# Mutating a helical minibinder against a ribbon-helix-helix protein

Target, a ribbon-helix-helix domain-containing protein from Alphaproteobacteria: MEKTDLICKNIRIGTHRTSMRLENEIWSALEEIAHREHCKMNAICDLVNHNRPRELSLTAAVRLFIITYFRKAATEEGHFRAGHGKLATLLNTPSNPLPATTHPEISMQDGPRAE

Starting minibinder, 72 residues: PLSREAYFARLLLRSFAGFLREAERGRDPEEALRFVAYFGKEASGDPAFREAFRVFVPRIEALIREKRRRSS

The predicted pose of the binder on its target:
């Protein structure tokens, strides 16, 4: 069951204004990323748009970014708890498509583990 | 407060539900499949993704088939 109203907000991308329709919880997640990364929501959306696959809308690409951001935090934490996969994680993450890492200690550095 | 795995899973489910709601309102349901394809490139082994895929993708595909039947 889901009962989710989509909330429309205007976002400035460069010199253009556009709108996105997202659930309140997704807007809150985007605001959390902006806080962790010390930037504004518009800056994140602009970065996402610049790197957006041609076949995805801005809204879909922003969803992808948000979910991937928090998935990386969950995945890295899970590997850390197991005490295994640090080398495998390093070898299996050839590149991060966006520089926005999810963990506070490594928000500016890609790839390497906290060991 | 939710664990990080539970939070990720909830955001994923919210996004799939959002695509479904937009598709039911007449927006292009094929975008949901493109989103799934992009996310699945890296997350196909993830239990949260597999559960979301199992629940939502058949529903989106059904809406796409319904749309195509109406146009034929």
């Amino acid at each position: 069951m889901e009962k989710t109203d989509l909330i429309c907000k205007n976002i400035r991308i460069g010199t253009h204004r556009t709108s996105m329709r997202l659930e309140n919880e997704i807007w809150s997640a985007l605001e959390e990323i902006a806080h962790r990364e010390h930037c504004k929501m518009n800056a994140i959306c602009d970065l996402v748009n610049h790197n957006r696959p041609r076949e995805l809308s801005l809204t879909a690409a922003v969803r992808l970014f948000i979910i991937t951001y928090f998935r990386k935090a969950a995945t890295e934490e899970g590997h850390f708890r197991a005490g295994h996969g640090k080398l495998a994680t390093l070898l299996n993450t050839p590149s991060n498509p966006l520089p926005a890492t999810t963990h506070p200690e490594i928000s500016m550095q890609d790839g390497p583990r906290a060991e | 407060p939710l664990s990080r795995e539970a939070y990720f899973a909830r955001l994923l489910l919210r996004s799939f539900a959002g695509f479904l709601r937009e598709a039911e309102r007449g927006r292009d349901p094929e975008e949901a499949l493109r989103f799934v394809a992009y996310f699945g490139k890296e997350a196909s082994g993830d239990p949260a993704f597999r559960e979301a895929f199992r629940v939502f993708v058949p529903r989106i595909e059904a809406l796409i088939r319904e749309k195509r039947r109406r146009s034929s």

The site is mostly helical. Binder helix 1 runs along target E25, I26, A29, I67, F70 and A74, while helix 2 covers target A60, R63, L64 and the loop from P53 to S57. Target R71 meets both helices.

None of these binders has been made or tested, so all structures and binding effects are predictions. Each trial mutates the best design so far and is compared with it.

## 1. R14->M

R14->M in helix 1 is predicted to be neutral and is not kept. Arginine forms a salt bridge with target E25 and touches I26. Methionine gives up the charge but lies against target E23, E25 and I26, so packing may compensate for the lost ion pair.

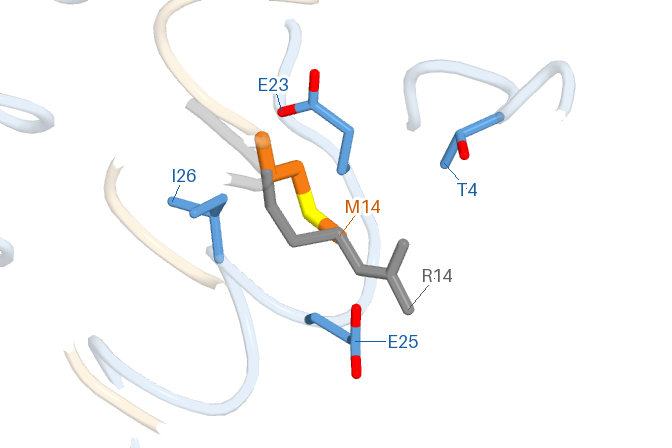
R14->M with target E23, E25 and I26, showing the old side chain in gray, the new one in orange and target residues in blue. Dashes in these pictures mark polar contacts in a single prediction; the text counts only contacts that most of the models share.

## 2. A43->V

With A43->V in helix 2, the modelled interface deteriorates. Alanine rests against target R71, whereas the variant cannot be placed reliably. Valine may be too bulky here, and its branching suits a helix less well.

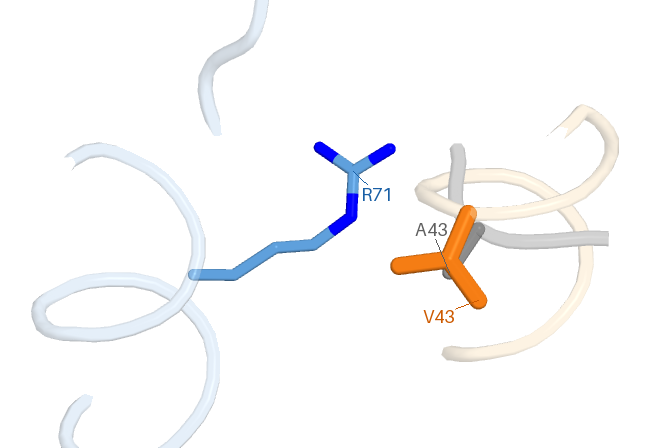
A43->V beside target R71.

## 3. F19->L

F19->L in helix 1 is predicted to stabilize the complex and is kept. Phenylalanine touches target A60 and R63, and leucine only R63. Meanwhile binder F8 gains contact with target F70, and the backbone of binder S15 hydrogen-bonds to target R63. The smaller side chain may let the helix settle more closely.

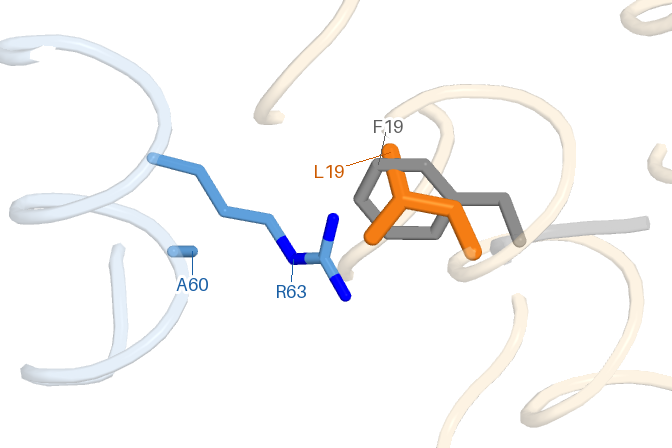
F19->L with target A60 and R63.

## 4. L12->H/S15->A

L12->H/S15->A, both in helix 1, is expected to give a much weaker binder. Both original residues touch target I67, and the serine hydrogen-bonds to target R63. The variant has no dependable binding mode. A polar ring beside isoleucine, the missing hydroxyl, or both could be responsible.

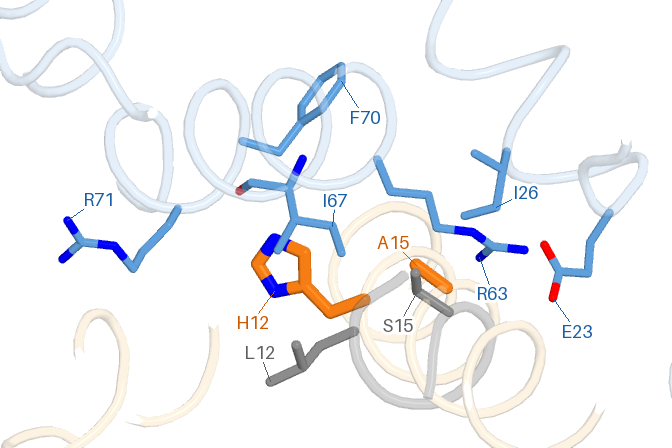
L12->H/S15->A overlaid on the earlier pose, with target R63 and I67.

## 5. Y7->F

The Y7->F variant, altered in helix 1, is predicted to bind more weakly. Tyrosine packs against target F70, and the placement of the variant is uncertain. Only a hydroxyl is removed, and the ring contact does not explain why that matters.

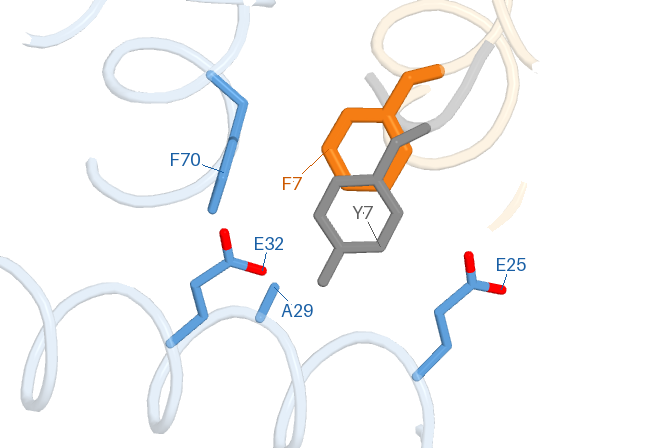
Y7->F with target E25, A29, E32 and F70.

## 6. E5->Y

E5->Y in helix 1 improves the modelled interface greatly and is carried forward. Glutamate only grazes target A74, while tyrosine packs against it. An aromatic ring plausibly covers that methyl group better than a carboxylate does, though one contact hardly accounts for so large a gain.

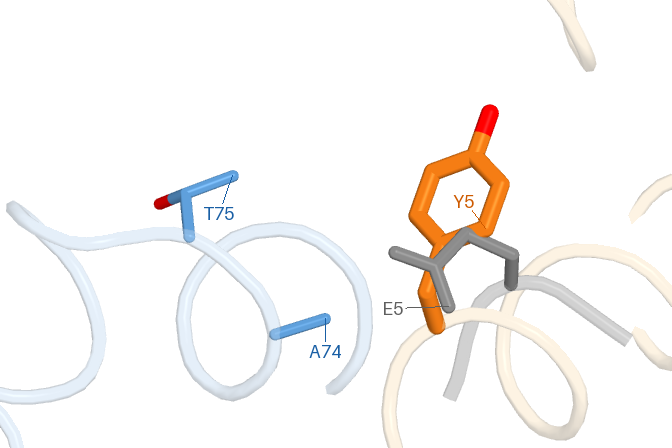
E5->Y beside target A74 and T75.

## 7. L11->S/F35->Q

L11->S/F35->Q is predicted to be strongly deleterious. L11 in helix 1 sits among target E25, I26, A29 and F70, and F35 in helix 2 lies on target R63 and L64. With both made polar, no convincing complex forms. Lost hydrophobic burial is the likely cause, but the two effects cannot be separated.

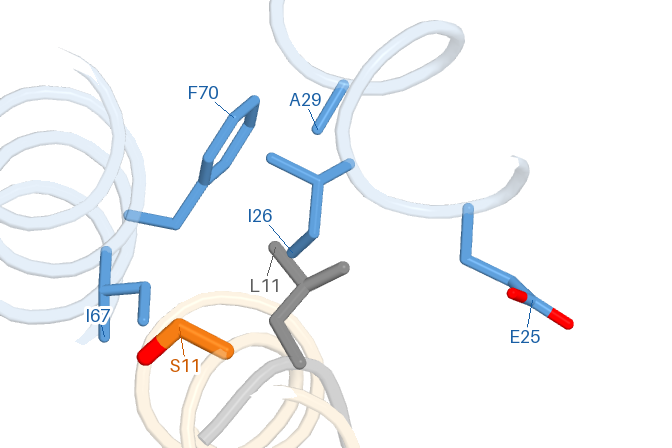
L11->S superimposed on the earlier pose, with target I26, A29 and F70.

## 8. R4->Y/E22->P

Mutating helix 1 with R4->Y/E22->P is predicted to destabilize the complex severely. The arginine touches target A74, and the glutamate contacts target L6 and pairs with target R21. The variant's position is unresolved. Proline removes that charge and may distort the helix, although the tyrosine could also contribute.

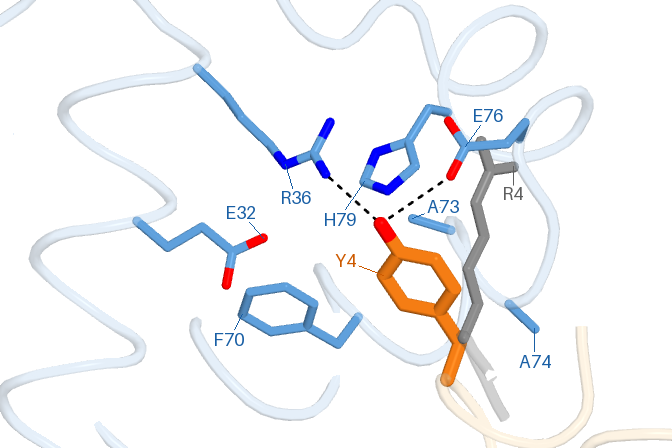
R4->Y with target F70, A73 and A74.

## 9. L19->Y/R27->Y

L19->Y/R27->Y is predicted to bind far more weakly. L19 in helix 1 touches target R63, and R27 in the following loop sits near the like charge of target R21. Although that potential repulsion is removed, the variant docks without confidence. Crowding at position 19 would fit trial 3, but neither mutation is tried alone.

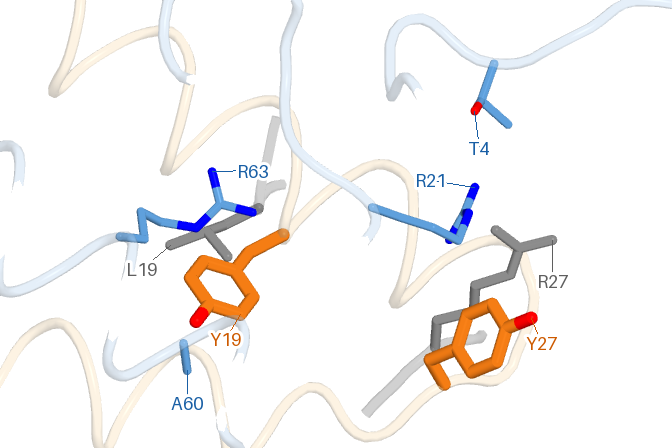
L19->Y/R27->Y laid over the earlier pose, with target R21, A60 and R63.

## 10. F8->Y/F39->L

F8->Y/F39->L is expected to make a stronger binder, and both mutations are kept. Position 8 in helix 1 still meets target I67, F70 and R71, and position 39 in helix 2 still meets target L64 and I67. Around target R71, binder D46 gains a salt bridge, and binder E42 trades its salt bridge for a backbone hydrogen bond. The pair may work through this rearrangement, even as binder L12 slips from target I67.

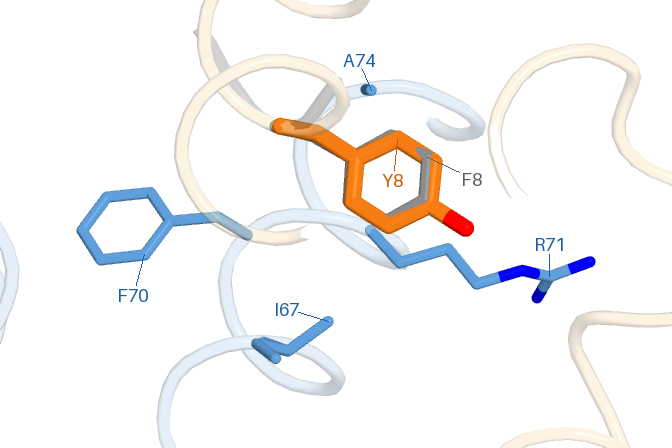
F8->Y with target I67, F70 and R71.

## 11. R4->D/Y8->F

The modelled interface deteriorates with R4->D/Y8->F in helix 1. Position 4 still touches target A74, position 8 keeps its three partners, and binder L12 regains target I67. These contacts do not explain the decline, which could come from the reversed charge or the lost hydroxyl.

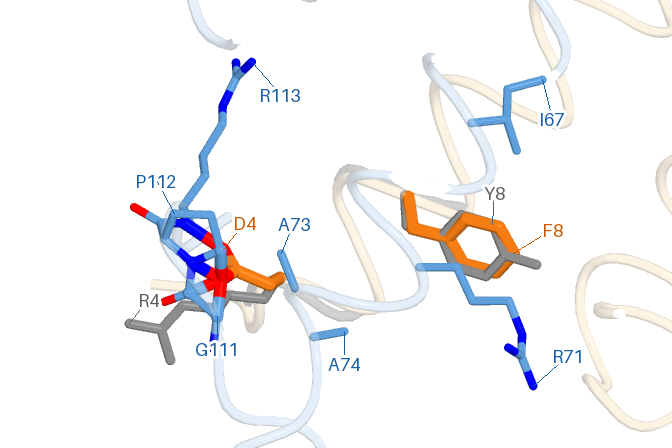
R4->D/Y8->F with target I67, R71 and A74, the old binder overlaid on the new pose.

## 12. L11->A

L11->A in helix 1 is expected to yield a far weaker binder. Leucine fills the space between target E25, I26, A29 and F70, and with alanine no reliable pose remains. A methyl group is probably too small for this patch, and the serine of trial 7 is similarly short.

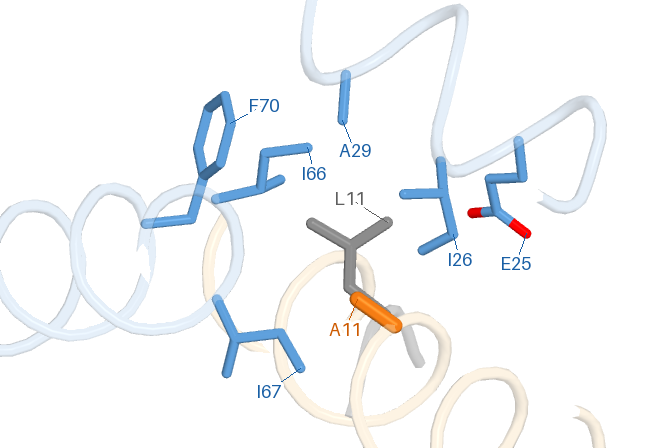
L11->A placed on the earlier pose, with target E25, I26, A29 and F70.

## 13. R4->D/L12->A

R4->D/L12->A in helix 1 is predicted to be highly deleterious. Aspartate keeps the contact with target A74, and alanine packs on target I67, which the leucine only brushes. Binder E42 loses its backbone hydrogen bond to target R71. These small shifts leave the size of the loss unexplained.

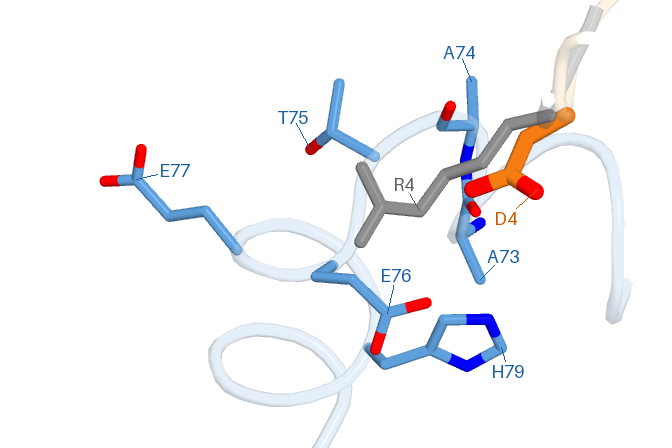
R4->D with target A73, A74 and E77.

## 14. R4->D/R14->M/G18->T

R4->D/R14->M/G18->T, all in helix 1, is predicted to bind more tightly, and all three are kept. Threonine packs against target E23 and hydrogen-bonds to it, where glycine hardly reaches. Methionine again exchanges the salt bridge to target E25 for packing on E23, E25 and I26. Aspartate retains target A74 and adds E77, despite their like charges.

Better coverage of target E23 is a plausible explanation, but no mutation can be credited alone. R14->M is neutral in an earlier background, and R4->D also appears in two weaker variants.

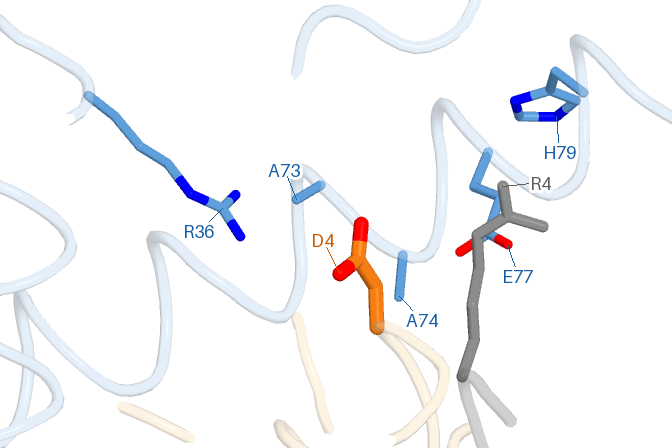
R4->D with target R36, A74 and E77.

## 15. R21->F

The modelled interface is essentially unchanged by R21->F in helix 1, so the arginine stays. Its hydrogen bond to target T4 gives way to ring contacts with target E2 and T4, while binder E22 loses touch with target L6. This edge of the site seems to accept either chemistry.

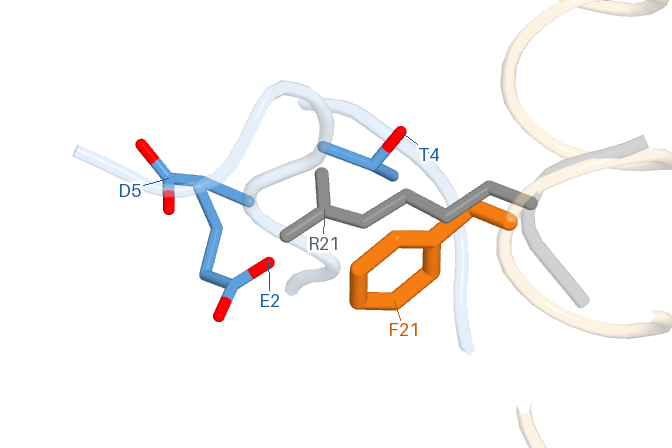
R21->F with target E2, T4 and D5.

## 16. Y7->R/R10->F/K41->P

Y7->R/R10->F/K41->P is predicted to destabilize the complex. In helix 1, R7 still touches target F70 and adds a salt bridge to target E32, while F10 replaces a salt bridge to target E25 with packing. Position 41 has no stable target contact either way, but proline could disturb helix 2, where F35 loses target A60. Any of the three may contribute.

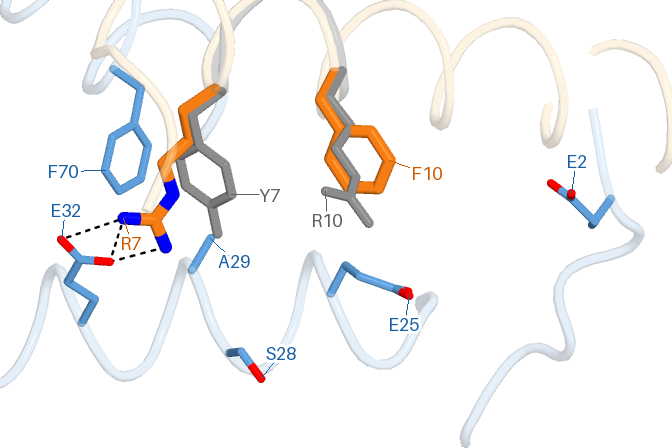
Y7->R/R10->F with target E25, E32 and F70.

## The final design

The best design overall comes from trial 14 and carries R4->D/E5->Y/F8->Y/R14->M/G18->T/F19->L/F39->L. It has a confidently modelled interface and is predicted to bind far more tightly than the start.

Final sequence: PLSDYAYYARLLLMSFATLLREAERGRDPEEALRFVAYLGKEASGDPAFREAFRVFVPRIEALIREKRRRSS

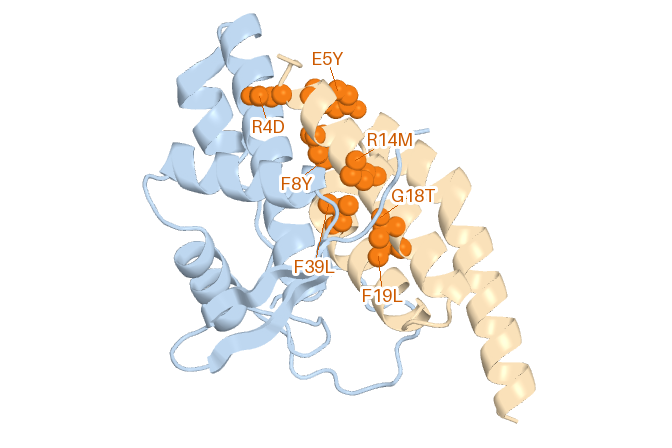
The final complex, with the target in pale blue, the binder in pale orange and side chains that differ from the start as orange spheres.

## What this target wants

The predictions favor a hydrophobic center, with a leucine-sized side chain at binder position 11 against target I26, A29 and F70. Binder Y7 and Y8 cover target F70, with Y8 also reaching I67 and R71, while binder F35 and L39 share target L64. Tyrosine at binder position 5 and leucine at 19 each help as single mutations, though neither keeps a steady target contact in the final model.

Around that center, the favored design matches polar groups. Binder R10 pairs with target E25, S15 with target R63, T18 with target E23, and D46 with target R71. Binder E31, R34 and Y38 hydrogen-bond to the target loop at E55 and S57. Binder positions 14 and 21 tolerate either arginine or the nonpolar replacement tried.

The predictions argue against shrinking binder L11, removing the hydroxyl of Y7, or enlarging A43 to valine. Replacing binder L12, making F35 polar and putting proline in a helix also look risky, although each is seen only alongside other mutations.